# Side-chain replacements in an antibody Fv against HypA

The target was the archaeal hydrogenase maturation nickel metallochaperone HypA.

Target sequence (residues unprefixed): MVKVENFLCPRCGAFFNGFTALSRRDNKTNICSPCGTDEAMFDLNIHLFEDGKEKEILIEKEVKWLKHE

Starting Fv (heavy chain H: and light chain L:, each numbered sequentially): VH: QVQLQESGPGLVKPSETLSLTCTVSGYSLSRGDYLGWIRQPPGKGLEWIGSINVNEVAYYNPSLKTRVTISVDTSKNQFSLKLSSVTAADTAVYYCARRSRGGYYDSDGYYEEDVIWGQGTMVTVSS VL: QSALTQPPSASGSPGQSVTISCTGTSSKVGFLGFVSWYQQHPGKAPKLMIYEVSKRPSGVPDRFSGSKSGNTASLTVSGLQAEDEADYYCSSGAGSLAGVFGGGTKLTVL

All structures, and all judgments of stronger, weaker or unchanged binding, were computed rather than measured.

## 1. L:Ala94→Gly

Following L:Ala94→Gly, the target was predicted to be bound about as well as by the starting Fv, which remained the incumbent. In CDR-L3, the alanine had grazed Met41 and Asn45, and glycine kept only the touch on Met41. Elsewhere, H:Arg31 settled against Arg11 and hydrogen-bonded to its backbone, without evident benefit.

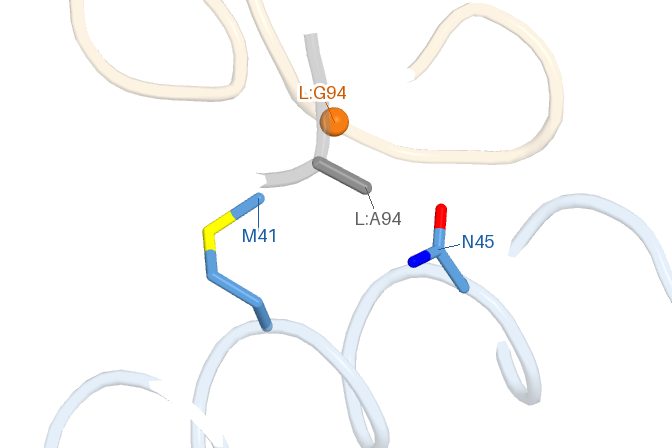
L:Ala94→Gly beside Met41 and Asn45, with the old side chain gray, the new residue orange and target residues blue. Here and below, any dashes link polar atoms that lie close in one sampled model; the text goes by what most predictions agree on, which may be fewer bonds.

## 2. L:Phe34→Tyr

Once L:Phe34→Tyr was made, the modelled grip was about as tight as the incumbent's, and the replacement was dropped. This CDR-L1 phenylalanine had rested against Thr37. The tyrosine could not be placed reliably, so the role of its hydroxyl stayed unclear.

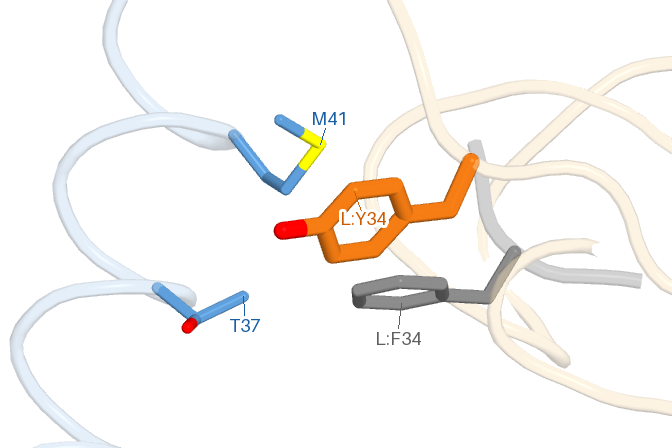
L:Phe34→Tyr with target Thr37 and Met41.

## 3. H:Ala58→Met

H:Ala58→Met gave a design predicted to bind about as strongly as the incumbent, which stayed. The longer CDR-H2 side chain exchanged a faint touch on Leu58 for packing against Lys61, while H:Tyr34 lost its hydrogen bond to Asp38. Gain and loss may have cancelled.

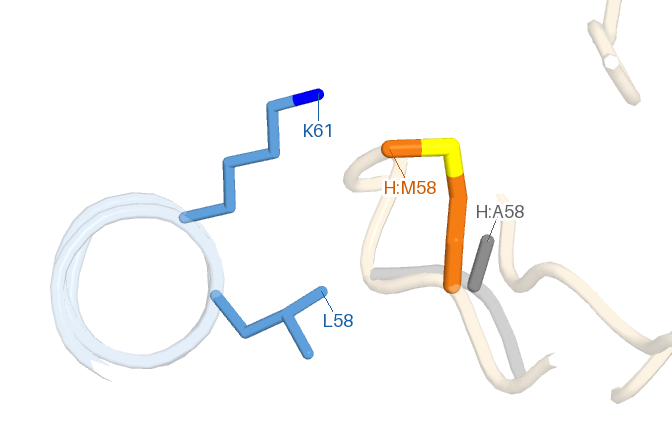
H:Ala58→Met with target Leu58 and Lys61.

## 4. L:Leu32→Met

After L:Leu32→Met, the target was expected to be held about as well as before, so leucine stayed. It had only brushed Leu44 from CDR-L1, and the more flexible methionine found no lasting partner. The bond from H:Arg31 to the Arg11 backbone appeared again.

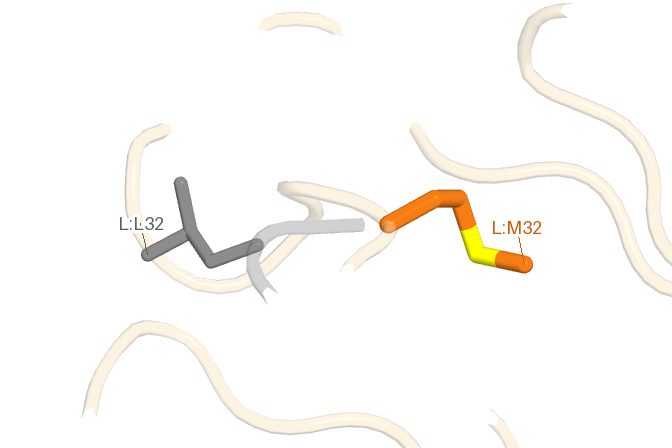
L:Leu32→Met, with the old binder laid onto the new pose and no target residue near enough to draw.

## 5. H:Tyr104→Ile

With H:Tyr104→Ile in place, the computed grip roughly matched the incumbent's, and the design was set aside. Isoleucine gave up the tyrosine's glancing contact with Asn17 from CDR-H3. The backbone bond between H:Gly32 and Cys12 also went, as did the packing of H:Tyr105 against Phe16, while L:Leu32 reached Phe49.

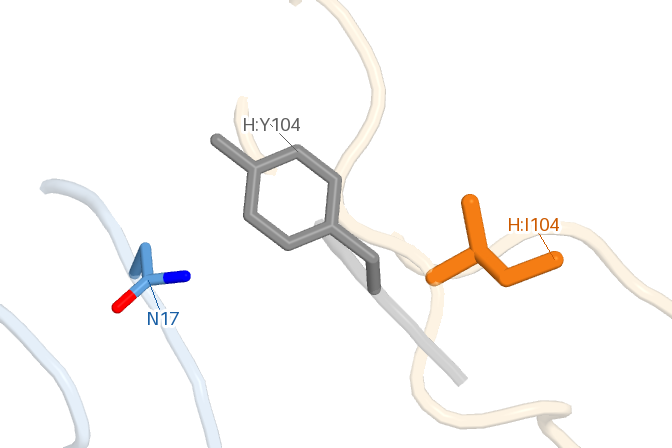
H:Tyr104→Ile with target Asn17.

## 6. H:Arg31→Asp

The H:Arg31→Asp design was predicted to bind more weakly than the incumbent and was rejected. The CDR-H1 arginine had lain against Cys12, whereas the aspartate's position was uncertain. A short, acidic side chain probably could not replace arginine's reach or hydrogen-bond donors, though length and charge changed together.

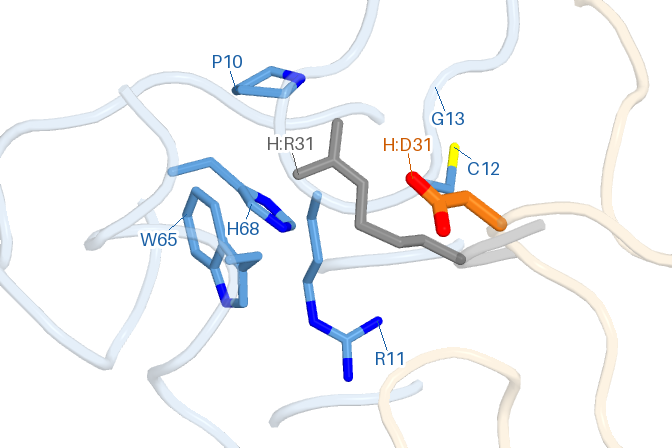
H:Arg31→Asp with target Pro10, Arg11, Cys12, Gly13, Trp65 and His68.

## 7. H:Tyr105→Arg

Following H:Tyr105→Arg, predicted binding was about level with the incumbent's, and tyrosine was retained. From CDR-H3 it had packed against Phe16 and Pro34 and made a backbone hydrogen bond to Asn17; arginine merely skimmed Asn17. H:Gly32 lost its bond to Cys12, but H:Arg31 and H:Arg101 bonded to the backbones of Arg11 and Pro34 respectively, perhaps compensating.

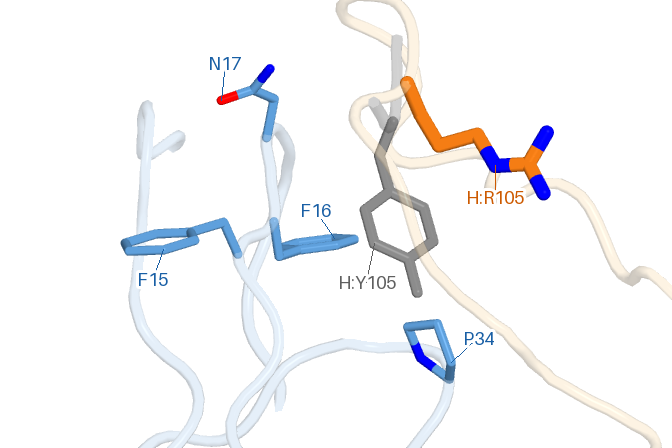
H:Tyr105→Arg with target Phe15, Phe16, Asn17 and Pro34.

## 8. L:Leu32→Val

Once L:Leu32→Val was made, the Fv was predicted to grip more tightly, and it became the incumbent. Valine had no persistent target contact, where leucine had brushed Leu44. H:Arg31 bonded to the Arg11 backbone and H:Arg101 to the Pro34 backbone, while H:Tyr34 let go of Asp38.

These contacts did not readily explain the gain, since the same new bonds had appeared in design 7 without one. A compact, branched residue may have suited the loop better than leucine or methionine.

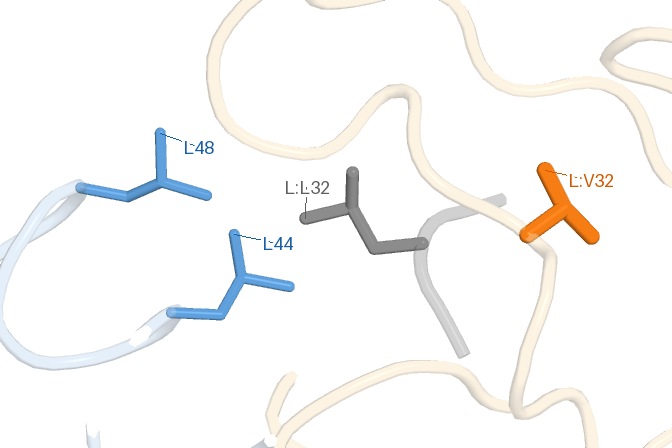
L:Leu32→Val with target Leu44 and Leu48.

## 9. H:Tyr59→Phe

H:Tyr59→Phe produced a design computed to bind far more strongly than the incumbent, and it was carried forward. The CDR-H2 tyrosine had contacted Phe42 and Asn45. In a shifted pose, phenylalanine kept these and added Ile46, Glu50 and Leu58. Framework residues H:Trp48 and H:Pro62 closed against Phe49, and H:Tyr111 hydrogen-bonded to Thr37. H:Asn55 left Lys64, and H:Arg101 lost its bond to the Pro34 backbone.

Burying a hydroxyl without a partner is costly, so removing it plausibly let the ring settle into this largely hydrophobic patch.

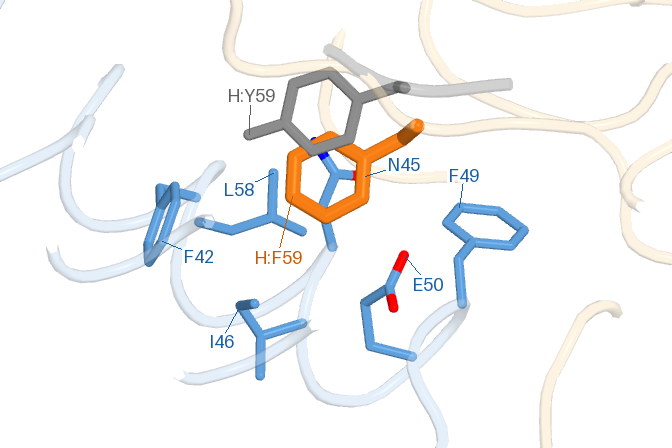
H:Tyr59→Phe with target Phe42, Asn45, Ile46, Phe49, Glu50 and Leu58.

## 10. H:Arg99→Thr

After H:Arg99→Thr, the target was predicted to be bound less well than by the incumbent, so arginine stayed. This CDR-H3 residue had formed a salt bridge with Asp38, whereas the short, neutral threonine made no stable contact. Also lost were the bonds from H:Arg31 to Arg11 and H:Tyr111 to Thr37, and the packing of H:Arg101 against Pro34.

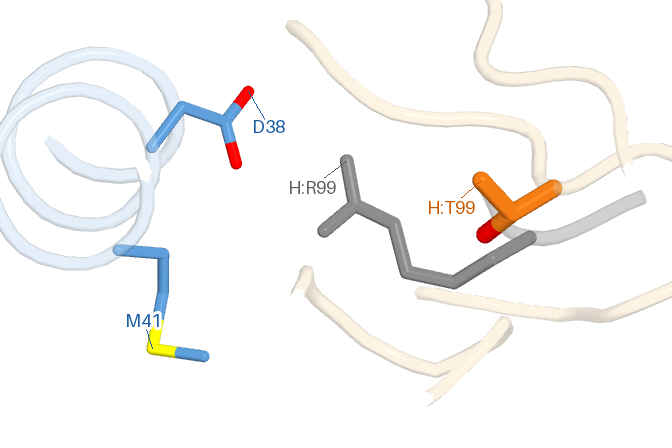
H:Arg99→Thr with target Asp38 and Met41.

## 11. H:Arg99→Phe

With H:Arg99→Phe, the modelled grip was far looser than the incumbent's, and the design was discarded. Phenylalanine also forfeited the Asp38 salt bridge and found no steady partner. H:Tyr111 lost its bond to Thr37 and L:Phe34 left Leu44, although L:Ser96 gained a hydrogen bond to Asp38. Together with threonine, this suggested that the site needed a long, positive side chain, for which bulk was no substitute.

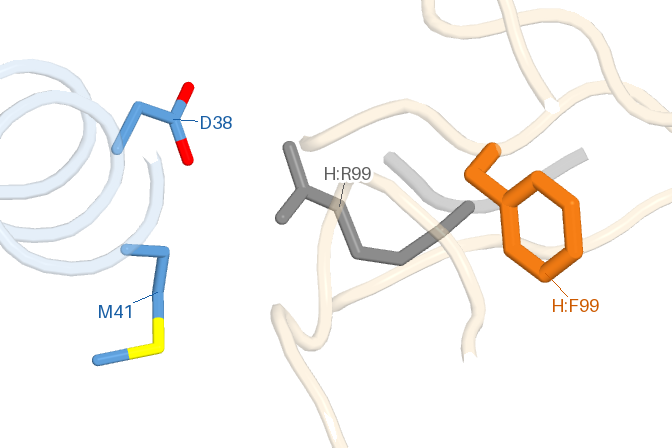
H:Arg99→Phe with target Asp38 and Met41.

## 12. L:Ala94→Gly

L:Ala94→Gly, now made alongside L:Val32 and H:Phe59, was predicted to strengthen binding and gave the new incumbent. By this stage the alanine sat against Met41, Leu44 and Asn45. Glycine traded that packing for a backbone hydrogen bond to Asn45, while L:Phe31 gained Leu48 and H:Phe59 left Glu50.

The same replacement had been neutral in design 1. In the altered pose, losing the methyl group probably let the backbone approach Asn45.

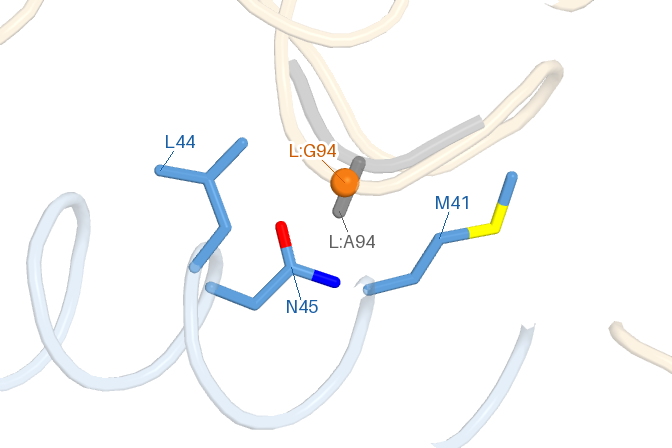
L:Ala94→Gly with target Met41, Leu44 and Asn45.

## 13. H:Phe59→Ser

Following H:Phe59→Ser, the target was expected to be bound far less well than by the incumbent, and phenylalanine was kept. The ring had nestled among Phe42, Asn45, Ile46, Phe49 and Leu58, none of which the small, polar serine held. The pose moved, H:Trp48 left Phe49, L:Lys28 lost its bond to the His47 backbone, and L:Phe34 slid from Leu44 to Thr37. The ring seemed to anchor the placement of both chains.

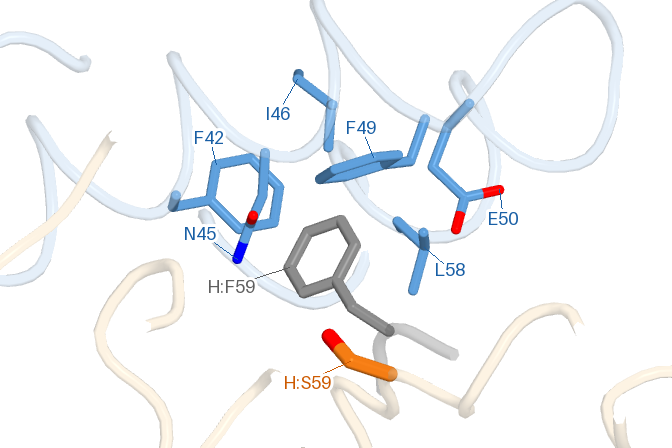
H:Phe59→Ser with target Phe42, Asn45, Ile46, Phe49, Glu50 and Leu58.

## 14. H:Asp108→Gly

Once H:Asp108→Gly was made, the predicted grip was about the same, and the incumbent stood. Aspartate and glycine alike only grazed Lys3 from CDR-H3, so the opposite charges apparently contributed little.

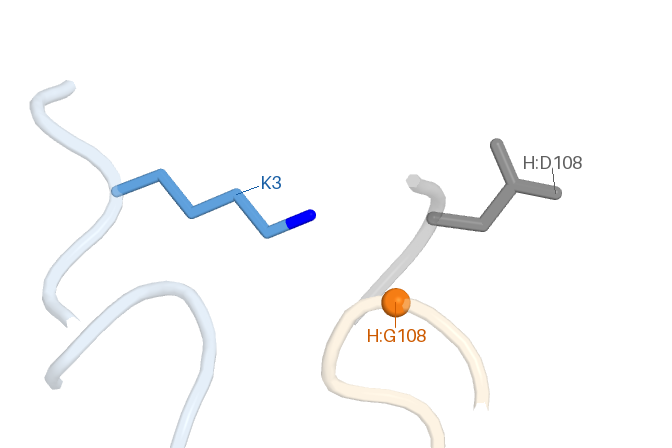
H:Asp108→Gly with target Lys3, the old binder laid onto the new pose.

## 15. L:Gly95→Pro

The L:Gly95→Pro design was computed to bind far more weakly than the incumbent and was rejected. Glycine had lightly touched Met41, and proline made no lasting contact. As the pose shifted, H:Lys65 and L:Lys28 lost their bonds to the backbones of Phe49 and His47 respectively, L:Phe31 left Leu44, and L:Phe34 met Thr37. Proline restricts the backbone and lacks an amide hydrogen, so it may have distorted CDR-L3.

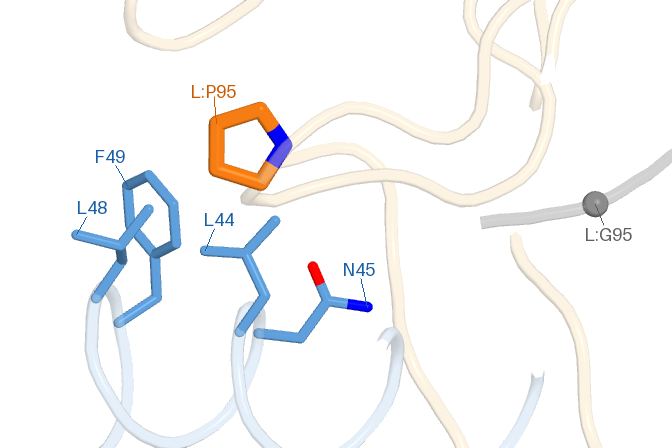
L:Gly95→Pro with target Leu44, Asn45, Leu48 and Phe49, the old binder laid onto the new pose.

## 16. H:Gly109→Val

After H:Gly109→Val, the target was predicted to be held about as well as by the incumbent, which remained. The CDR-H3 glycine had skimmed Gly18 and Phe19, and valine engaged nothing consistently. This peripheral position apparently had room for a side chain but no use for it.

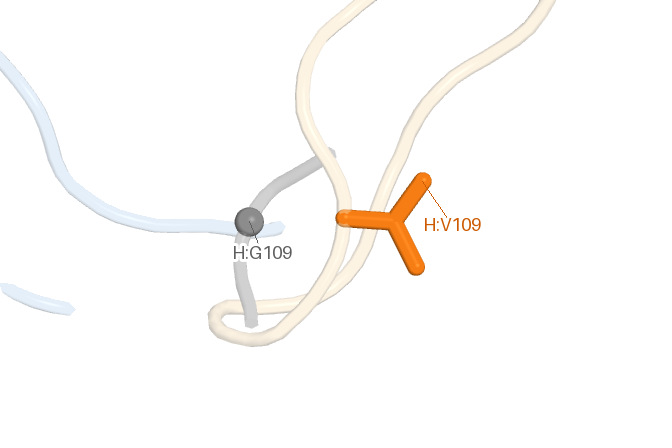
H:Gly109→Val, with the old binder laid onto the new pose and no target residue near enough to draw.

## The resulting Fv

The best was design 12, carrying L:Leu32→Val + H:Tyr59→Phe + L:Ala94→Gly. It was predicted to bind far more strongly than the starting Fv, with a confidently modelled interface.

Final sequence: VH: QVQLQESGPGLVKPSETLSLTCTVSGYSLSRGDYLGWIRQPPGKGLEWIGSINVNEVAFYNPSLKTRVTISVDTSKNQFSLKLSSVTAADTAVYYCARRSRGGYYDSDGYYEEDVIWGQGTMVTVSS VL: QSALTQPPSASGSPGQSVTISCTGTSSKVGFVGFVSWYQQHPGKAPKLMIYEVSKRPSGVPDRFSGSKSGNTASLTVSGLQAEDEADYYCSSGGGSLAGVFGGGTKLTVL

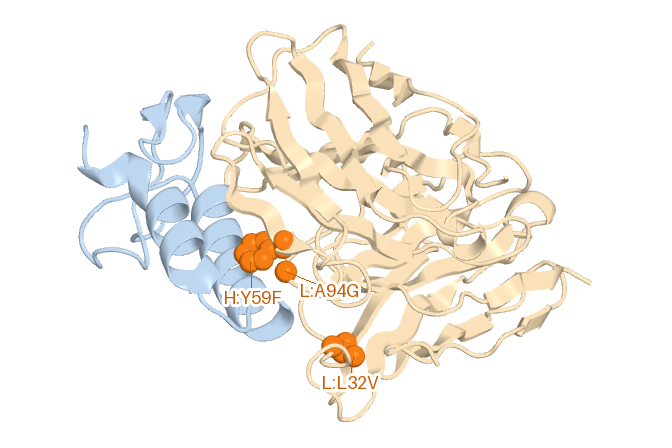
The whole final complex, with the target pale blue, the binder pale orange and side chains that differ from the start as orange spheres.

## What the predictions favored

Above all, the predictions favored a nonpolar aromatic ring at H:59, seated among Phe42, Asn45, Ile46, Phe49 and Leu58. They also favored arginine at H:99, pairing with Asp38 alongside H:Arg101, and at H:31, reaching Cys12 and the backbones of Pro10 and Arg11. In the light chain they preferred valine at L:32, glycine over proline at L:95, and glycine at L:94 once that position lay close against Asn45.

Other supporting residues were never varied. H:Val57 lay against Phe42, H:Trp48 and H:Pro62 against Phe49, and L:Phe31 against Leu44 and Leu48, while H:Lys65 paired with Glu50 and H:Tyr111 bonded to Thr37. The replacements tried at H:58, H:104, H:105, H:108, H:109 and L:34 made little predicted difference.

The things to avoid, by these predictions, were tyrosine or serine at H:59, an uncharged residue at H:99, an acid at H:31 and proline at L:95.